The target is a DUF4352 domain-containing protein.

Its sequence: MNKLTAALVGGAALATTLATALPASADAGHRVAPNASLQGTADVSSAAKMVRTGKIHYYKAKEIRGAKVYGHWYWARKGKAPAFVFVVIKVKDTRGDGKSAGFCYDLSASKTEPAIHDWCLVNRNGNGTTSRFTGALEGGQKFRVYAAVGRLDTKKHIFYTSLVGPKFRVR

Our starting nanobody: EVQLVESGGGLVQTGDSLRLSCAASGSLSDDVVMAWFRQAPGKQRELVARVLNDGSTLYADFAKVRFTISRDTAKQTVYLQMSSLRPEDTAVYYCAVGTPLRLYWGQGTQVTVSS

Predicted structure:
Amino acid sequence: MNKLTAALVGGAALATTLATALPASADAGHRVAPNASLQGTADVSSAAKMVRTGKIHYYKAKEIRGAKVYGHWYWARKGKAPAFVFVVIKVKDTRGDGKSAGFCYDLSASKTEPAIHDWCLVNRNGNGTTSRFTGALEGGQKFRVYAAVGRLDTKKHIFYTSLVGPKFRVR
Amino acid sequence: EVQLVESGGGLVQTGDSLRLSCAASGSLSDDVVMAWFRQAPGKQRELVARVLNDGSTLYADFAKVRFTISRDTAKQTVYLQMSSLRPEDTAVYYCAVGTPLRLYWGQGTQVTVSS
Repeated sequence: MNKLTAALVGGAALATTLATALPASADAGHRVAPNASLQGTADVSSAAKMVRTGKIHYYKAKEIRGAKVYGHWYWARKGKAPAFVFVVIKVKDTRGDGKSAGFCYDLSASKTEPAIHDWCLVNRNGNGTTSRFTGALEGGQKFRVYAAVGRLDTKKHIFYTSLVGPKFRVR
Repeated sequence: EVQLVESGGGLVQTGDSLRLSCAASGSLSDDVVMAWFRQAPGKQRELVARVLNDGSTLYADFAKVRFTISRDTAKQTVYLQMSSLRPEDTAVYYCAVGTPLRLYWGQGTQVTVSS
């Protein structure tokens, strides 16, 4: 009885799976960027017309198993506001494995400067679908991106990555 | 526009403590990260610590024991409590604030630790 009870408590509860899946540290997941916050101070939702002022630059992250991440960016202006970088982001989910594809990024000035924090945009629509996001990066903010696959906690708005691609600087 | 104003730097002796403060002016979204970086002469700027809205923190290895980052969200202010200072901690300390769209930097405050 004690041996069986100990095995039930130890074996089933630990969860040898729980121990191997170690609870995330306070910083294990990446915050999902709020959809509206990608508009920036240029307020692309206002009635003022956005005008492209520079060449269109295309980008594609190295594809990983389960995620294809790509898009383009260009300089733009809205009324008399300072110019900004307008970004179009596409995230394709390429596997039917119950995980989500993500576009993850940080805002850093150089390749070697450590990121202050990473944010992600997550395709929530499953295998074979492509989610489209847009953003306005104030002050010509530079950014580095990577593809990711993981599990989205929709209540906490946290994306727990299980596979990530190499980070590269888009601009 | 967001401006960051650091204070609390100065000249101190080995073993002293200092508290750096950085107040953000202007309107910030709720989803911001506040951090301290430092740059010693001739070196690349490096992260010291950062803190999220929910209070979770990340420290560089050199800072984990001797430094504490904290924030007051209502005042839009981030602090760095530095204890047991060493000459190797001599640097310009920069406040940084990150939103999903932009990274803001302060002008920096000098910390000099004499032997």

All the structures and binding outcomes here are computed, not measured.

## Candidate 1: Gly98 and Arg102

We begin in the binder's CDR3 with Gly98 to His and Arg102 to His. The glycine grazes target Ile116 and Trp119, while the arginine forms a salt bridge with target Glu138.

Predicted binding is weaker, so we keep the starting sequence. In a shifted pose, His98 meets target Leu107 and Ile116 and hydrogen-bonds to Trp119, but His102 lies against target Thr41. Losing the charge pair may outweigh the added packing.

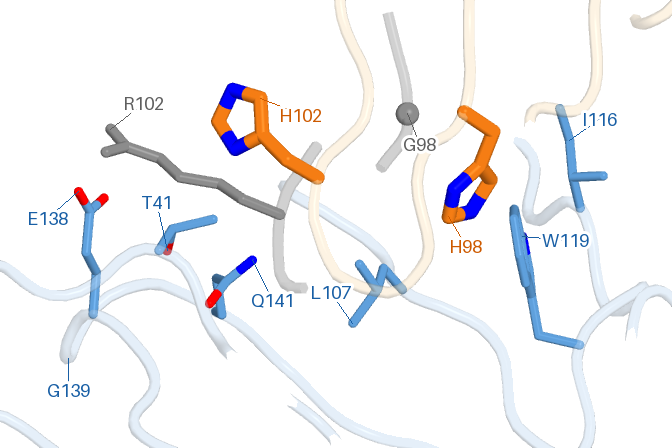
Gly98 to His and Arg102 to His, with old side chains gray, new ones orange, and target residues, including Trp119 and Glu138, blue. Throughout, dashed lines are the polar contacts of just the one model drawn; the description keeps to bonds found in a majority of the models.

## Candidate 2: Asp31 and Gly98

Now take Asp31 to Asn with Gly98 to Ser. The CDR1 aspartate hydrogen-bonds to target Trp119, which the glycine only brushes.

This pair comes out ahead in the prediction and becomes our working design. Asn31 rests against Trp119, Ser98 touches target Ile116, and both Ser98 and the binder's Thr99 backbone hydrogen-bond to Trp119. A small hydroxyl may suit this spot, though either substitution could be responsible.

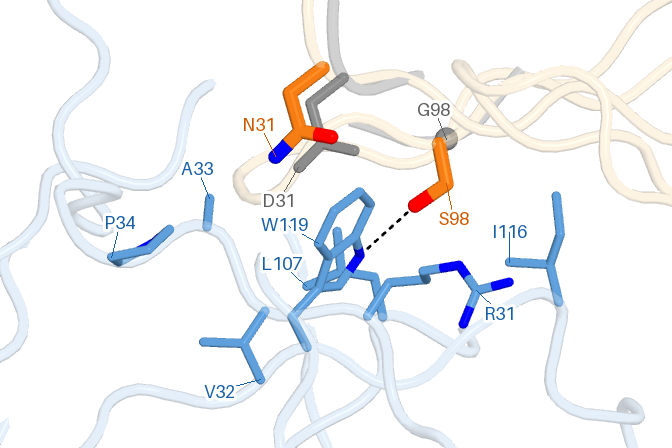
Asp31 to Asn and Gly98 to Ser, near target Ile116 and Trp119.

## Candidate 3: Leu58 and Leu101

Next come Leu58 to Gln and Leu101 to Arg. Leu58, in CDR2, has no steady partner; Leu101, in CDR3, lies against target Leu38, Gln39 and Leu137.

Predicted binding is improved, and we carry both forward. The pose adjusts, and Arg101 takes over the salt bridge to target Glu138 from binder Arg102, adding a hydrogen bond between the backbones. That double attachment plausibly explains the gain, since Gln58 finds no lasting contact.

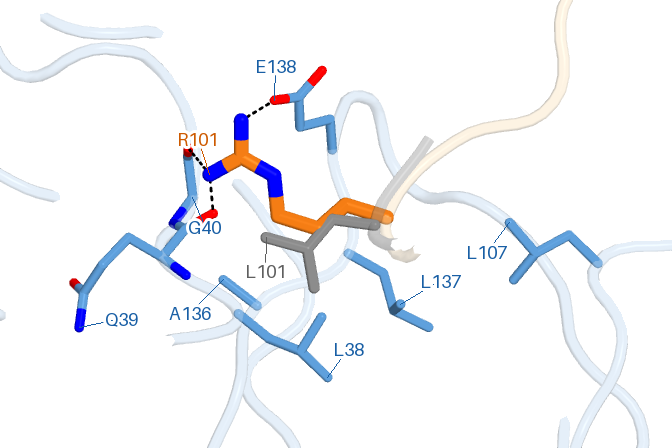
Leu101 to Arg, beside target Ala136, Leu137 and Glu138.

## Candidate 4: Asn31 and Ala35

What about Asn31 to Met and Ala35 to Trp, both in CDR1? The asparagine leans on target Trp119, and the alanine just reaches target Ile116.

The candidate falls far behind in the prediction. Trp35 hydrogen-bonds to target Asp118, and Met31 finds target Pro34 and His157. But the binder moves: its Val33 leaves target His117 and Trp119, and its Arg50 loses a hydrogen bond to the Ile116 backbone. The extra bulk probably displaces these contacts.

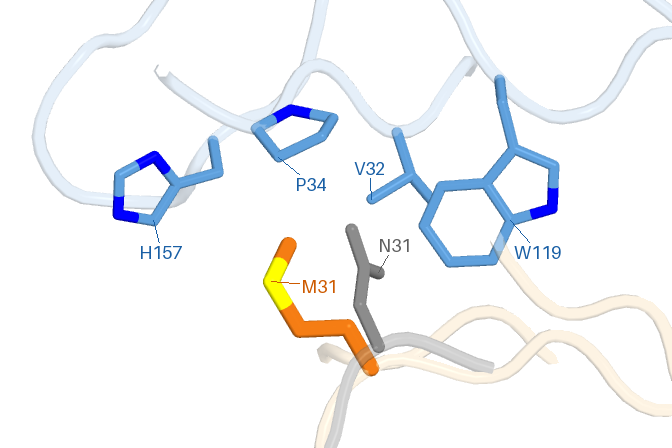
Asn31 to Met near target Pro34 and His157, with the old binder laid onto the new pose.

## Candidate 5: Leu103

Here we have one substitution, Leu103 to Ala. This CDR3 leucine sits against target Leu107 and Ile116, and its backbone hydrogen-bonds to target Gln141.

Predicted binding is stronger, making this the working design. Alanine gives up the packing but keeps the backbone bond, and binder Arg101 now also touches target Gly40. Perhaps the smaller side chain lets the loop settle more comfortably.

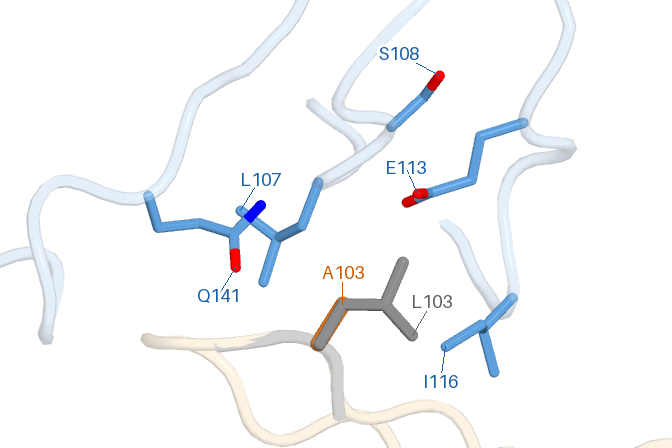
Leu103 to Ala, with target Leu107, Ile116 and Gln141.

## Candidate 6: Gln58 and Arg101

Gln58 to Leu and Arg101 to Leu restore two starting residues. By now the glutamine touches target Ala28, and the arginine bonds to target Ala136 and Glu138.

The reversal reduces predicted binding, so we drop it. Leu58 meets target Arg31, Leu101 meets target Gln39 and Leu137, and binder Arg102 regains its bridge to Glu138. That apparently cannot replace Arg101's polar network, although both positions again change together.

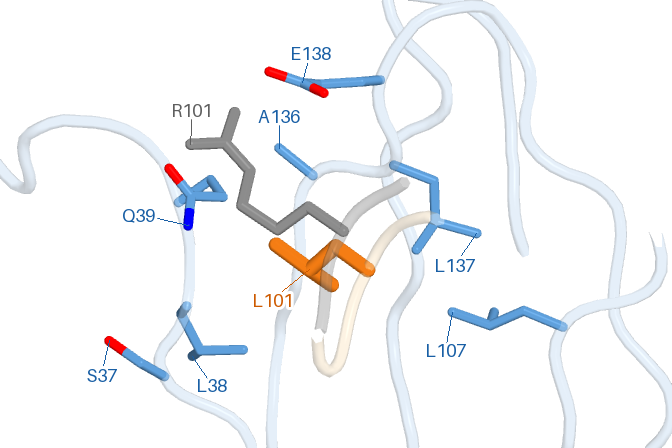
Arg101 to Leu, among target Gln39, Leu137 and Glu138.

## Candidate 7: Leu52 and Tyr104

Consider Leu52 to Ile with Tyr104 to Phe. The CDR2 leucine skims target Arg31 and His117; the CDR3 tyrosine hydrogen-bonds to target Glu138.

Predicted binding is essentially unchanged, and the working design stays. Ile52 settles against His117, while Phe104, lacking the hydroxyl, loses that hydrogen bond. The effects may cancel, or both may be small.

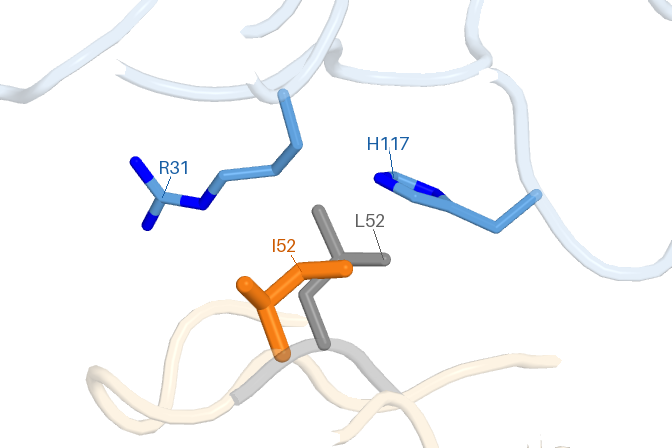
Leu52 to Ile, beside target Arg31 and His117.

## Candidate 8: Gln58

Gln58 to Glu puts a negative charge where CDR2 touches target Ala28.

It comes out about level in the prediction and is not kept. The pose shifts and Glu58 has no steady partner, suggesting that the Ala28 contact contributes little.

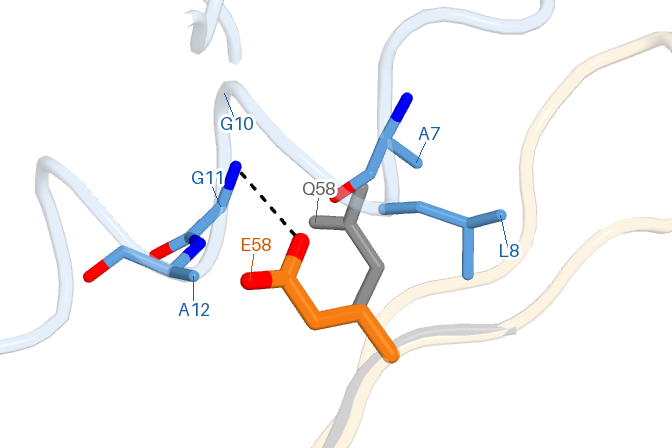
Gln58 to Glu with target Ala7 and Leu8, the old binder superimposed on the new pose.

## Candidate 9: Gln58 again

With Gln58 to Ile, the same neighbor of target Ala28 becomes branched and hydrophobic.

Predicted binding stays about the same, and we retain glutamine. Ile58 makes no lasting contact either, so this position seems tolerant of quite different chemistry. Indirectly, that points to Arg101 as the source of the earlier paired gain.

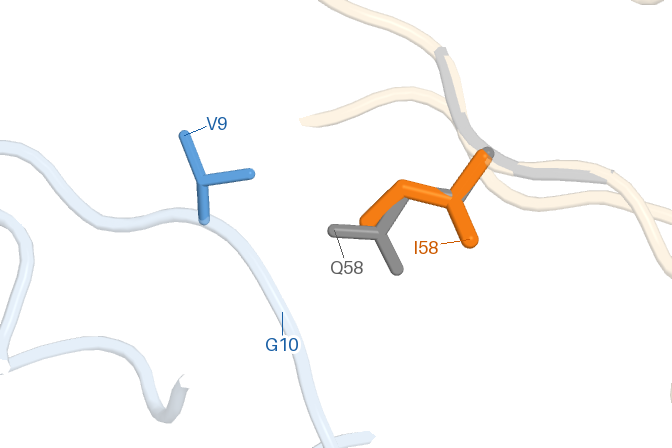
Gln58 to Ile with target Val9 and Gly10, the old binder placed on the new pose.

## Candidate 10: Thr99

Back in CDR3, we have Thr99 to Leu. The threonine hydrogen-bonds to target Trp119 through its backbone.

Predicted binding is much weaker. That bond survives, but the pose changes, and binder Arg101 loses its packing against target Gly40 and Glu138, along with its backbone bond to the latter. Threonine may help shape the loop, and new CDR2 contacts do not appear to compensate.

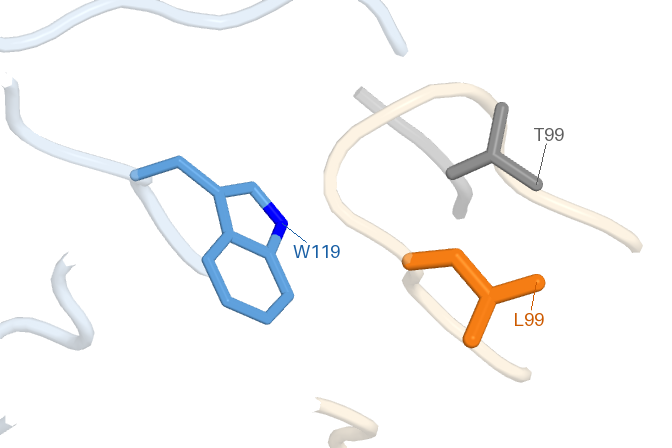
Thr99 to Leu, next to target Trp119.

## Candidate 11: Asn31 and Gln58

Asn31 to Asp and Gln58 to Glu turn two amides into acids. The originals touch target Trp119 and Ala28, respectively.

The prediction is roughly a tie, so neither is adopted. Binder Asp31 stays against Trp119 and adds a salt bridge to target Arg31, while Glu58 makes only glancing contacts. The new bridge may merely repay the cost of taking its charges out of water.

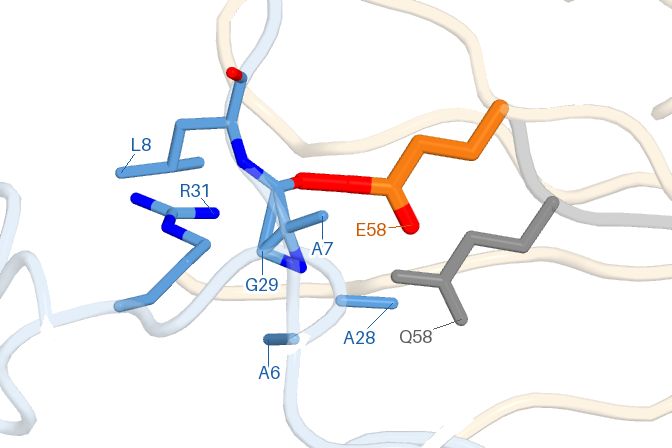
Gln58 to Glu, near target Ala7, Ala28 and Gly29.

## Candidate 12: Pro100 and Tyr104

This candidate combines Pro100 to Ser and Tyr104 to Leu in CDR3. The proline rests on target Trp119 and bonds through its backbone to target Tyr105; binder Tyr104 bonds to target Glu138.

Predicted binding is sharply reduced. Ser100 still touches Trp119, but both hydrogen bonds disappear, as does binder Arg101's backbone bond to Glu138. Proline's rigidity may organize the loop, though losing the aromatic ring at 104 could also matter.

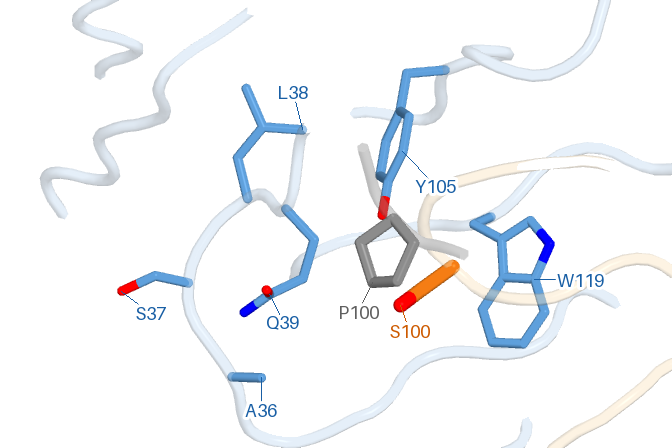
Pro100 to Ser, with target Tyr105 and Trp119.

## Candidate 13: Ser56 and Ser98

Now two serines change: Ser56 to His and Ser98 to Pro. The first, in CDR2, hydrogen-bonds to target Arg31; the second touches target Ile116 and bonds to Trp119.

This one lands far behind in the prediction. The model cannot place the binder reliably, so contacts offer no explanation. Proline lacks both a hydroxyl and a backbone NH and might distort CDR3, but that is conjecture.

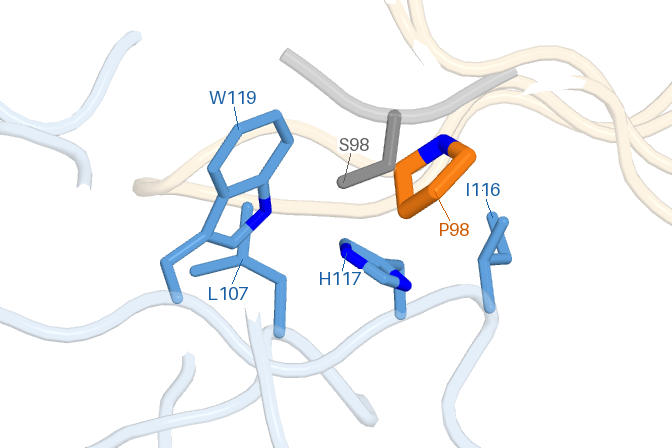
Ser98 to Pro near target Ile116 and Trp119, with the variant laid onto the earlier design's pose.

## Candidate 14: Val33 and Leu52

Next are Val33 to Phe and Leu52 to Asp. The CDR1 valine sits against target His117 and Trp119, and the leucine lightly contacts target Arg31 and His117.

We see far weaker predicted binding. Phe33 keeps the same partners and Asp52 forms a salt bridge with Arg31, but the binder shifts and its Tyr104 loses the bond to target Glu138. Crowding or a partly buried charge could be responsible; the contacts alone hardly explain so large a drop.

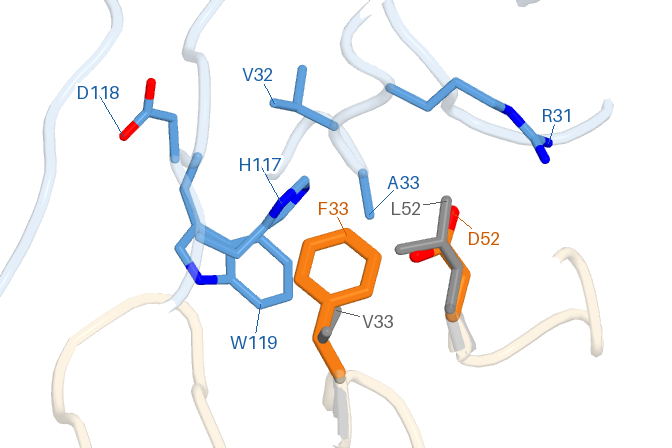
Val33 to Phe and Leu52 to Asp near target Arg31, His117 and Trp119, with the old binder overlaid on the new pose.

## Candidate 15: Arg50 and Leu52

Within CDR2, take Arg50 to His and Leu52 to Pro. The arginine hydrogen-bonds to the backbone of target Ile116, while the leucine grazes target Arg31 and His117.

The prediction puts this pair far behind. Pro52 contacts His117, but His50 only brushes target Ala115, and binder Arg101 loses its backbone bond to target Glu138. Histidine is probably too short to replace arginine, and proline may also strain the backbone.

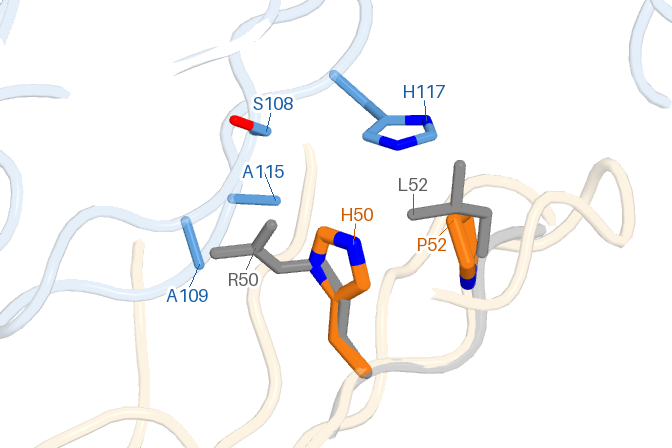
Arg50 to His and Leu52 to Pro near target Ala115 and His117, with the old binder set onto the new pose.

## Candidate 16: Leu52 and Tyr104 again

Here Leu52 to Tyr accompanies Tyr104 to Phe. Recall that the leucine scarcely reaches target Arg31 and His117, and Tyr104 bonds to target Glu138.

Predicted binding is about unchanged, and we keep neither. Tyr52 lies against both Arg31 and His117, but Glu138 loses its hydrogen bonds to position 104 and the binder's Arg101 backbone. Better packing in CDR2 may offset the losses in CDR3.

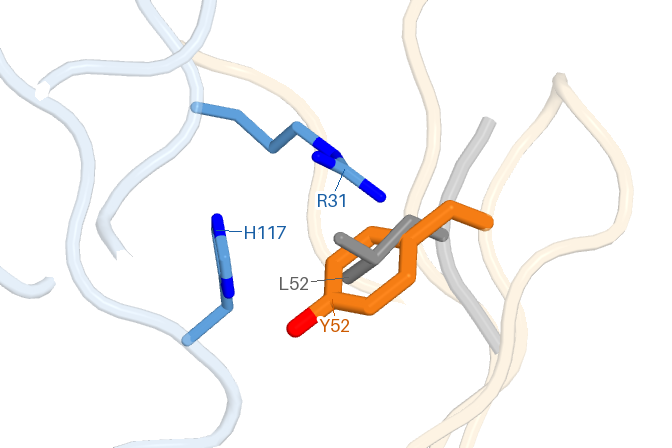
Leu52 to Tyr, alongside target Arg31 and His117.

## What this target wants

Our best design is candidate 5, far ahead of the start in predicted binding and with a confidently modelled interface. It carries Asp31 to Asn, Leu58 to Gln, Gly98 to Ser, Leu101 to Arg and Leu103 to Ala.

Its sequence: EVQLVESGGGLVQTGDSLRLSCAASGSLSDNVVMAWFRQAPGKQRELVARVLNDGSTQYADFAKVRFTISRDTAKQTVYLQMSSLRPEDTAVYYCAVSTPRRAYWGQGTQVTVSS

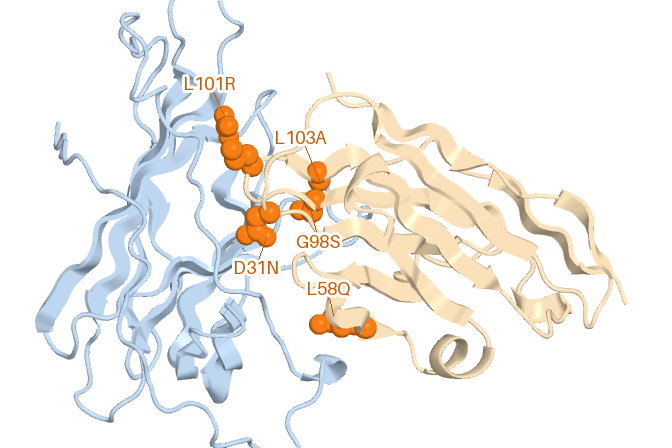
The final complex, with the target pale blue, the binder pale orange, and side chains that differ from the start as orange spheres.

The predictions favor a CDR3 that joins two parts of the target. At target Ile116 and Trp119, they favor small, polar Ser98, followed by Thr99 and rigid Pro100. Around target Glu138 and Gln141, they favor long, positive Arg101 and small Ala103, both making backbone hydrogen bonds.

Support comes from the binder's compact Val33 against target His117 and Trp119, and from its Arg50 reaching the Ile116 backbone. The framework aromatics Phe37 and Trp105 cover target Pro114 and Ile116. Binder position 58 looks permissive; in the pairs tried, 31 accepts Asn or Asp, and 52 accepts Ile or Tyr alongside Phe104.

The predictions argue against leucine at binder position 99. With less certainty, because the substitutions come in pairs, they also disfavor bulky rings at 33 and 35, new prolines at 52 and 98, and replacing Arg50 or Pro100. Above all, they favor preserving the existing hydrogen-bond network over adding contacts at its expense.